# Minibinder mutations against a PurM-like C-terminal domain

The target is a PurM-like C-terminal domain-containing protein from Rhodobacterales.

Target sequence: MAAADLIAGQPQAGDLLVVIGDTQGHLGQSALLAEAFGIEAGPPPPVDLAAEIASAKTLLANRKLVQAARDLGDGGLALTAFRMADAAGLGLMLRSGDIGQLFGEDQARYLVAIRPGDLPNVQAQGVRVTEVGTLGGDTVTLGTDTAPLAELSKLYRTAFATALGV

Starting binder: MSKSKSYSILIFVLLRMMLEEALEEVERNGDGPEVIEEKVEKILEHVKDYLDEEQFEKMKEVILRELRRWRRR

Modelled complex:
Amino acid sequence: MAAADLIAGQPQAGDLLVVIGDTQGHLGQSALLAEAFGIEAGPPPPVDLAAEIASAKTLLANRKLVQAARDLGDGGLALTAFRMADAAGLGLMLRSGDIGQLFGEDQARYLVAIRPGDLPNVQAQGVRVTEVGTLGGDTVTLGTDTAPLAELSKLYRTAFATALGV
Amino acid sequence: MSKSKSYSILIFVLLRMMLEEALEEVERNGDGPEVIEEKVEKILEHVKDYLDEEQFEKMKEVILRELRRWRRR
Repeated sequence: MAAADLIAGQPQAGDLLVVIGDTQGHLGQSALLAEAFGIEAGPPPPVDLAAEIASAKTLLANRKLVQAARDLGDGGLALTAFRMADAAGLGLMLRSGDIGQLFGEDQARYLVAIRPGDLPNVQAQGVRVTEVGTLGGDTVTLGTDTAPLAELSKLYRTAFATALGV
Repeated sequence: MSKSKSYSILIFVLLRMMLEEALEEVERNGDGPEVIEEKVEKILEHVKDYLDEEQFEKMKEVILRELRRWRRR
């Protein structure tokens, strides 16, 4: 059970998205992604227990500011942020269009939503803390690429329902 | 629709996640392999319109090959 499981809540429109932990852009175990898109996958992300502990401590030290939290893992930042946003019915803007930043599966990372006025109050405690985007609106933007939230939500929810037999 | 590389990758990651959920559900229910194939085909049909034809066919090839590897385990 990750430390993010101890934080209950949903974000609101206008919240900032922040990543706790380092992103080097390791595509990880996603050899299928590398093959499908002709992208070199690179080495798998290293396992670093000290980094896991540091990121978890940083998340918990800031828990009063955190409106929602999720572990970053499979699908990287883009999938995790989309799932957080879609669950709350919100659009999403991620600043980077870099594939490694968007889809890297680097370990020891959390995605959190915080109120925009609270960013100066976040305590990094020796761990990288990066503002990566915002929640709100009716679109999903990945760098310069934009699509309507409703279309991606429909795809996700319809295909997921088909997979589960409902 | 946007057919940018970032969007295509997000769609593929969503598809992979949905496939994994479908396989878990099939295993939990004790369903046969034909149920898996039906679910995968339906999921692929939902995705088809979000990708250009060339990228969709490449992704379909990768997904179906991985499904066959799972079935041999």

All structures and binding outcomes here are computed predictions, not measurements.

## Trial 1

My read on p.Val13Pro + p.Met18Leu + p.Ala22Leu is a large predicted gain in affinity over the starting binder. The pose shifts. In binder helix 1, Pro13 keeps target Leu79 and trades Gly75 for Phe82 and Phe103. Leu18 adds target Tyr156 to Ala159 and Phe160, while Leu22 only grazes the Ala163 that alanine rested against. Fuller aromatic packing may explain the gain, though no mutation can be credited alone. This becomes the current lead.

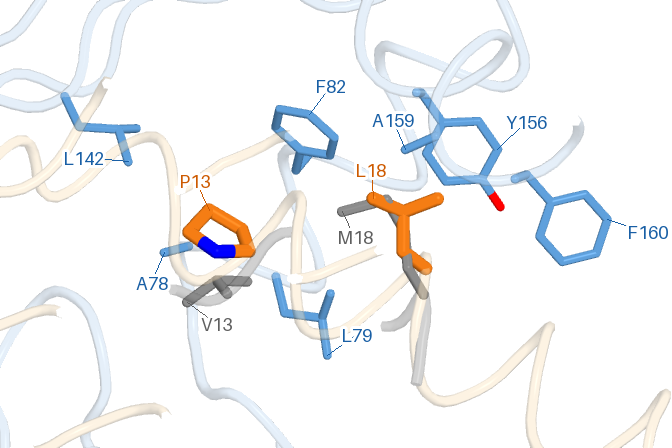
p.Val13Pro + p.Met18Leu near target Phe82 and Tyr156, with the old binder overlaid on the new pose, old side chains gray, new ones orange and target residues blue. These views use one predicted model apiece and draw its polar contacts as dashes; only those that persist from model to model count as bonds in the text.

## Trial 2

For the p.Lys42Arg + p.Glu61Arg variant, the predicted strength of binding grows. Arg42, in helix 2, keeps lysine's packing on target Thr162 and Ala163 and adds a hydrogen bond to the Ala163 backbone. In helix 3, Glu61 has no steady partner, whereas Arg61 forms a salt bridge with target Glu35. Either new polar link could help. Both mutations enter the current lead.

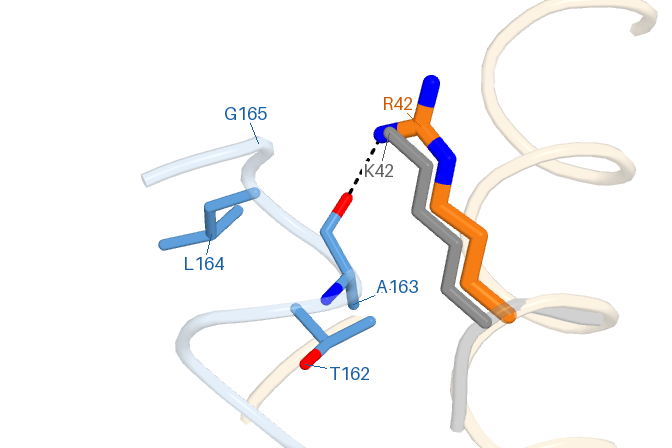
p.Lys42Arg beside target Thr162 and Ala163.

## Trial 3

With p.Ile43Ala + p.Tyr50Arg, modelled affinity falls sharply. Ile43 in helix 2 packs against target Ala163, which alanine hardly reaches. In the following loop, Arg50 retains tyrosine's contact with target Leu155 and gains a salt bridge to Glu151. Lost nonpolar bulk at 43 is a plausible cause. The current lead stands.

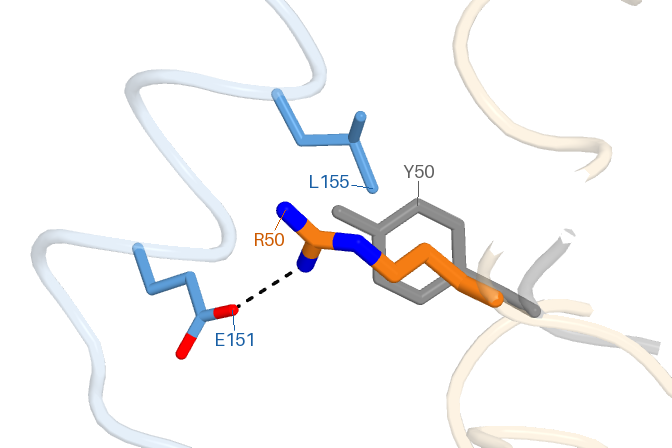
p.Tyr50Arg with target Glu151 and Leu155.

## Trial 4

The predicted effect of p.Leu14Ile + p.Tyr50Arg + p.Arg69Ala is much weaker binding than the current lead. Ile14, in helix 1, keeps target Phe82 and Tyr156 but swaps Leu155 for Leu152. Arg50 now only brushes Leu155, and position 69 has no steady contact either way. Isoleucine branches closer to the backbone than leucine and may fit poorly here, though it is not tested alone. None is kept.

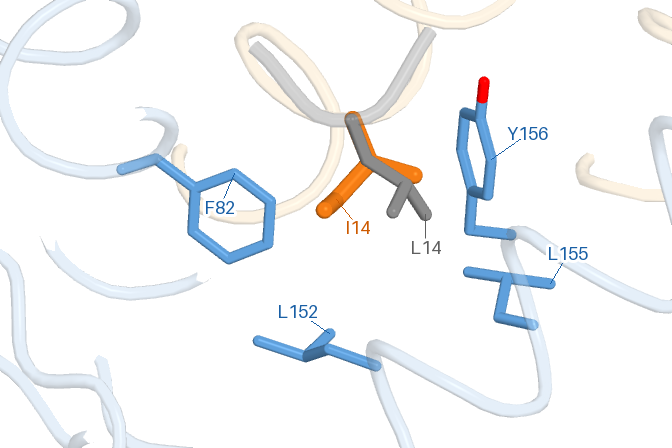
p.Leu14Ile among target Phe82, Leu152, Leu155 and Tyr156.

## Trial 5

If p.Ser4Pro + p.Ile9Leu + p.Tyr50Arg were made, predicted binding would be about the same. Loop position 4 stays clear of the target. Leu9, early in helix 1, exchanges target Ile99 for Phe37, and Arg50 exchanges Leu155 packing for the Glu151 salt bridge. Arginine appears tolerable at 50, shifting suspicion for the earlier losses toward Ala43 and Ile14. The current lead is unchanged.

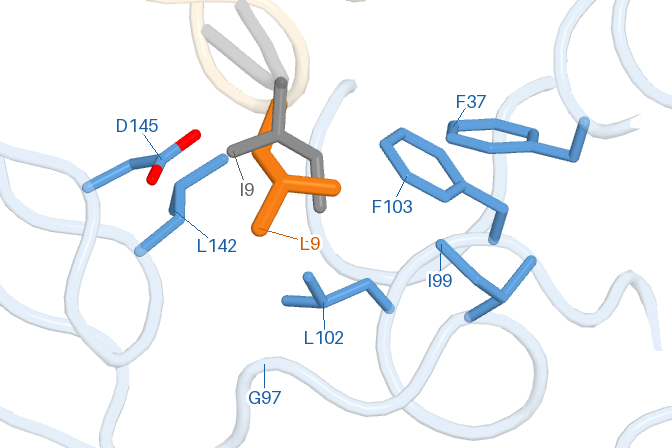
p.Ile9Leu near target Phe37, Ile99 and Phe103.

## Trial 6

If p.Ile9Leu + p.Val47Ile is made, binding is predicted to be comparable. Leu9 again gains target Phe37, this time losing both Ile99 and Phe103. In helix 2, the larger Ile47 packs on target Leu155, which valine only skims. These conservative swaps seem to redistribute packing without net benefit, and neither is carried forward.

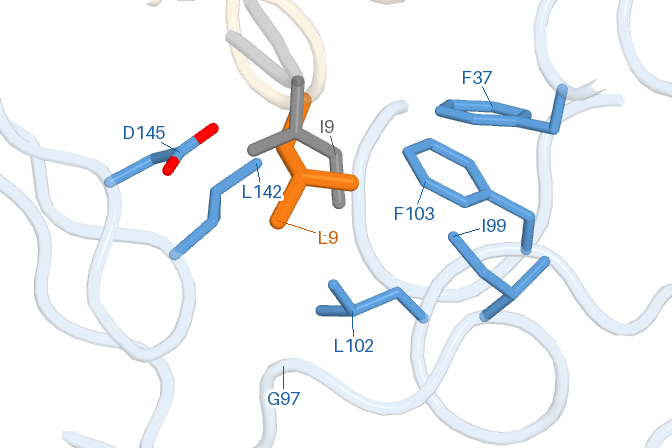
p.Ile9Leu near target Phe37, Leu102 and Leu142.

## Trial 7

I read p.Glu25His + p.Lys39Tyr as a predicted loss in affinity. His25 in helix 1 firms up a marginal contact with target Leu164, and Tyr39 in helix 2 adds Leu164 to lysine's Ala163 contact. Binder Arg42, however, loses target Thr162. The rings may disturb this edge, but the contacts do not clearly explain the loss. Both are dropped.

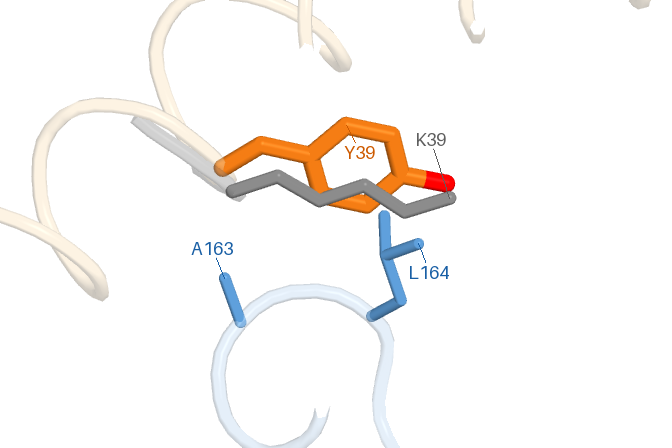
p.Lys39Tyr beside target Ala163 and Leu164.

## Trial 8

For p.Leu14Ile + p.Arg16Lys, computed binding strength shrinks greatly. Ile14 again trades target Leu155 for Leu152, and neighboring binder Pro13 loses target Phe82. Lys16, also in helix 1, preserves arginine's salt bridge to target Asp74 and adds packing on Asp74 and Gly75. A second large loss with Ile14 suggests that side-chain shape matters there. The current lead stays.

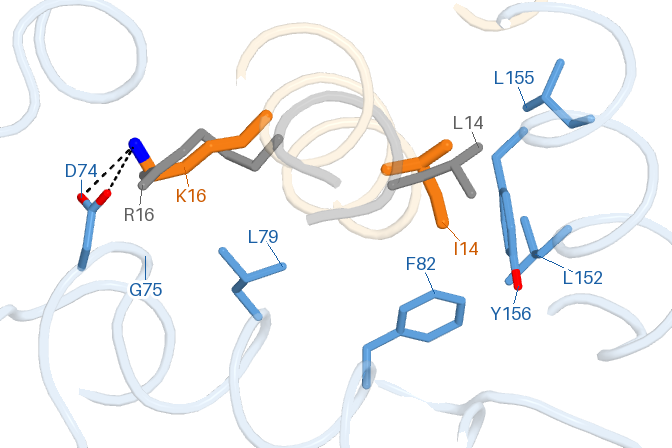
p.Leu14Ile + p.Arg16Lys with target Asp74, Phe82 and Leu155.

## Trial 9

With p.Ser8Pro + p.Pro13Val + p.Arg16Lys, predicted affinity increases. Ser8 barely meets target Asp145, whereas Pro8 packs on Phe37 at the start of helix 1, where proline is easily accommodated. The restored Val13 keeps proline's three partners and adds target Ala78, and may favor a more regular helix. Lys16 holds the Asp74 salt bridge, and binder Met1 settles against target Ala147 and Leu152. All three mutations join the current lead, their separate contributions unresolved. Lys16's presence here further implicates Ile14 in trial 8.

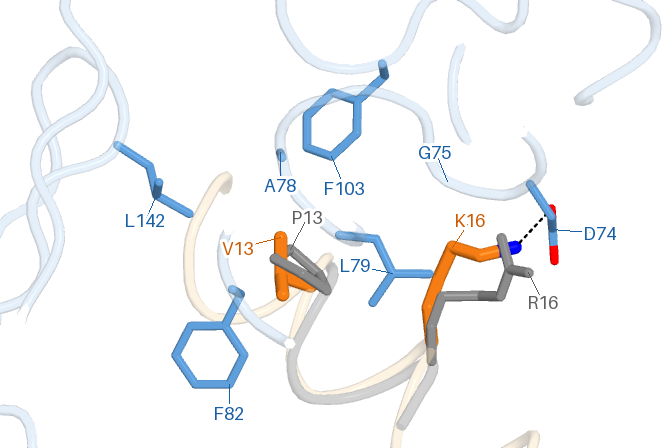
p.Pro13Val + p.Arg16Lys with target Asp74, Ala78, Leu79 and Phe103.

## Trial 10

The computed effect of p.Glu20Asp + p.Asn29Glu + p.Tyr50Arg leaves binding comparable to the current lead. In helix 1, Asp20 behaves like glutamate, pairing with target Arg83 while lying near the like-charged Asp74. Position 29 remains out of contact, and Arg50 again trades target Leu155 for Glu151. The exchanges appear roughly even, and none is retained.

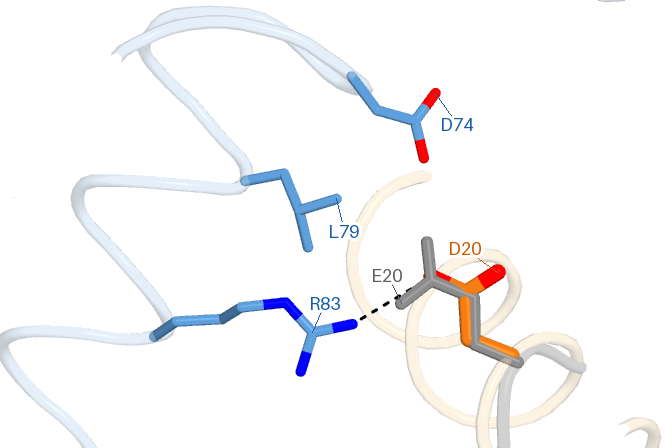
p.Glu20Asp near target Asp74 and Arg83.

## Trial 11

If p.Leu10Ser + p.Lys16Tyr + p.Tyr50Thr were made, predicted binding would be compromised. The pose shifts. Leu10, in helix 1, packs against target Val140, Leu142, Ala147 and Leu152, among others. Of these four, serine keeps only Leu142, though it adds Phe103 and a hydrogen bond to Asp145. Tyr16 gives up the Asp74 salt bridge for target Leu32, while Thr50 keeps Leu155. Both the lost nonpolar packing and the lost charge pair could matter. The current lead stands.

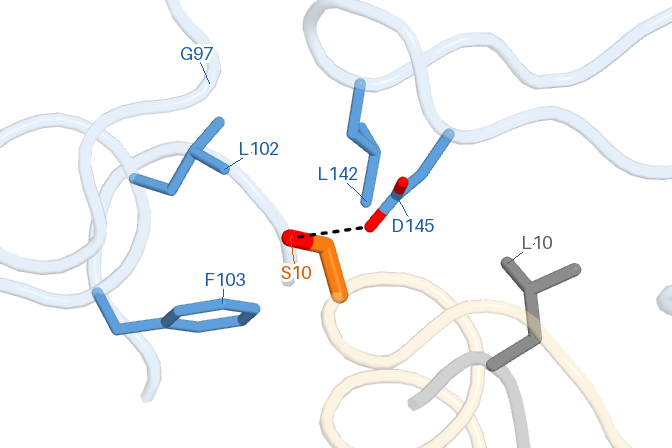
p.Leu10Ser near target Phe103, Leu142 and Asp145, with the old binder overlaid on the new pose.

## Trial 12

If p.Phe12Met + p.Lys39Ile + p.Ile43Thr is made, binding is expected to be far poorer. Met12, in helix 1, keeps target Leu32, Leu33, Phe37 and Phe103, but lacks phenylalanine's broad, rigid face. Ile39 keeps target Ala163, while Thr43 scarcely touches it. As in trial 3, a smaller residue at 43 accompanies a large loss, although Met12 may share responsibility. All are discarded.

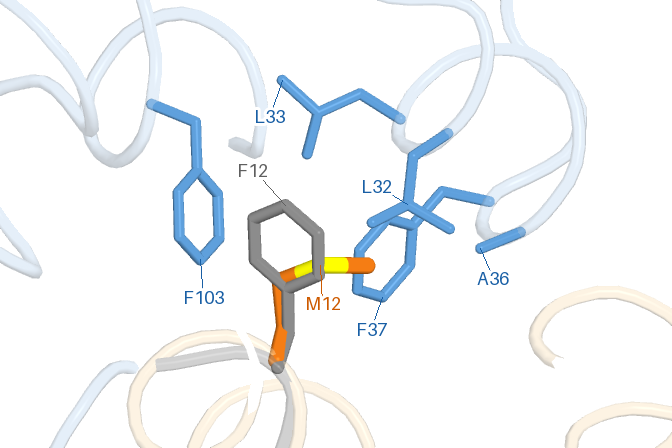
p.Phe12Met among target Leu32, Leu33, Phe37 and Phe103.

## Trial 13

My read on p.Ser6Lys + p.Glu21Asp + p.Lys58Ala is no real difference in predicted affinity. Loop position 6 still only grazes target Asp145, and Ala58 in helix 3 still meets Glu35. Asp21, in helix 1, keeps the hydrogen bond to target Tyr156 and gains a salt bridge to Arg83, but stops packing on Tyr156. These changes may cancel. The current lead is unchanged.

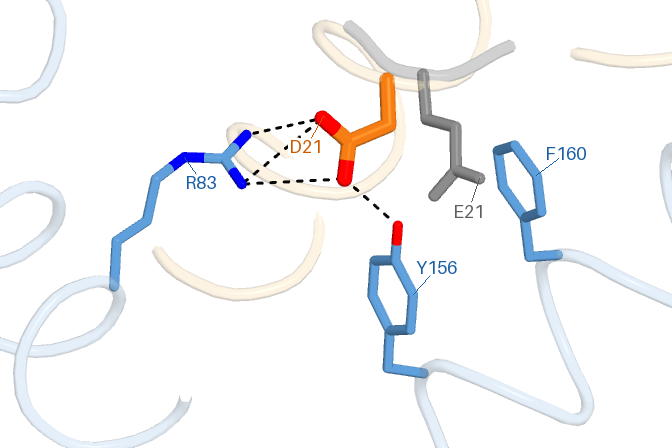
p.Glu21Asp with target Arg83, Tyr156 and Phe160.

## Trial 14

For the p.Leu10Lys + p.Leu14Met variant, modelled binding strength drops steeply. Lys10 forms a salt bridge with target Asp145 but loses Val140, Leu142 and Thr146. Met14 loses target Leu155 and Tyr156, and binder Met1 loses its hold on Ala147 and Leu152. One charge pair probably cannot repay so much lost nonpolar packing. Neither mutation is kept.

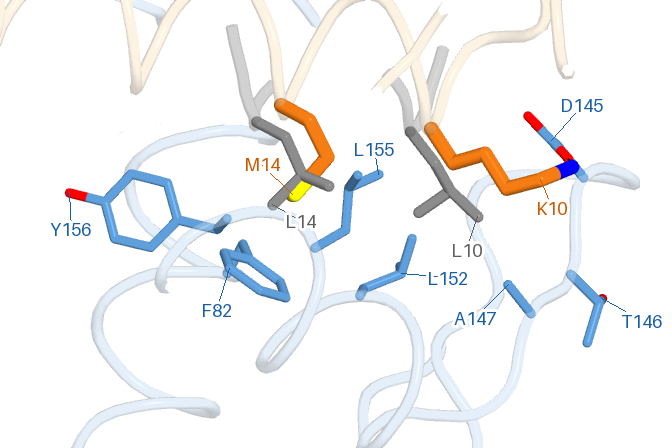
p.Leu10Lys + p.Leu14Met near target Asp145, Leu152, Leu155 and Tyr156.

## Trial 15

With p.Leu10Phe + p.Met17Ala + p.Met59Ser, predicted affinity decreases greatly. Phe10 keeps leucine's packing partners and adds target Thr141, but loses the backbone hydrogen bond to Asp145. Binder Met1 again loses contacts. Ala17, in helix 1, gives up target Phe82 and Tyr156, keeping only Leu79. Ser59, in helix 3, loses target Ala36 and hardly reaches Leu32. Shortening two methionines probably leaves gaps, so the ring at 10 cannot be blamed alone. The current lead stays.

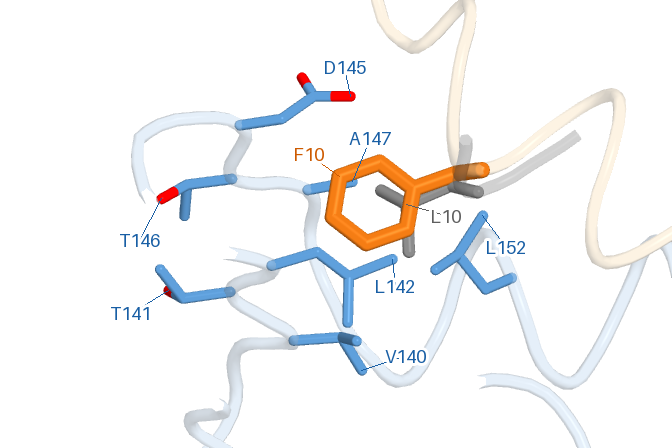
p.Leu10Phe among target Val140, Leu142, Asp145 and Leu152.

## Trial 16

The predicted effect of p.Ile9Tyr + p.Glu21Val + p.Glu66Asp is weaker binding. Tyr9 retains isoleucine's contacts and adds target Gly143 and a hydrogen bond to the Gly97 backbone. Asp66, in helix 3, loses a faint touch on target Ala31. Val21 keeps target Phe160 but cannot hydrogen-bond to Tyr156, and binder Met17 also loses its bond to that tyrosine. Since Asp21 preserves the side-chain bond and appears tolerated, its removal is a plausible cause. None is carried forward.

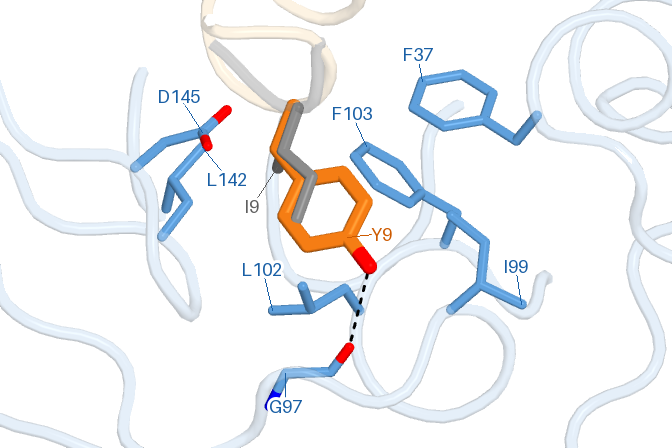
p.Ile9Tyr near target Phe37, Gly97, Ile99 and Phe103.

## What the predictions favor

The best design is the one from trial 9, with a confidently modelled interface and far better predicted binding than the start. It carries p.Ser8Pro + p.Arg16Lys + p.Met18Leu + p.Ala22Leu + p.Lys42Arg + p.Glu61Arg.

Final binder: MSKSKSYPILIFVLLKMLLEELLEEVERNGDGPEVIEEKVERILEHVKDYLDEEQFEKMKRVILRELRRWRRR

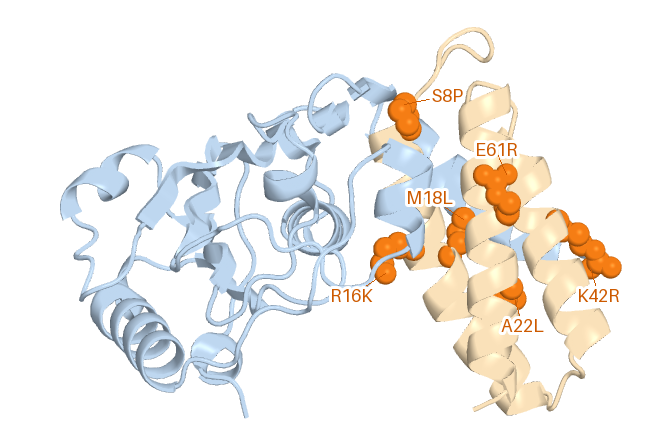
The final complex, with the target pale blue, the binder pale orange and side chains that differ from the start as orange spheres.

The predictions favor a nonpolar face on binder helix 1. Ile9, Phe12 and Val13 gather around target Phe103, Leu10 covers Val140, Leu142 and Leu152, and Leu14, Met17 and Leu18 meet Tyr156 and its neighbors. Leucine is preferred at both 10 and 14, while 9 appears to accept leucine or isoleucine. Binder Ile43 and Met59 supply nonpolar bulk against target Ala163 and Leu32, respectively.

Around this core, the favored design has positive residues at 16 and 61 for target Asp74 and Glu35, Arg42 for the Ala163 backbone, and an acidic residue at 21 for Tyr156.

Although mutations were only tested in groups, the predictions argue against polar or charged residues at 10, isoleucine or methionine at 14, and smaller side chains at 12, 17, 43 or 59. Added salt bridges and peripheral contacts do not appear to make up for lost core packing.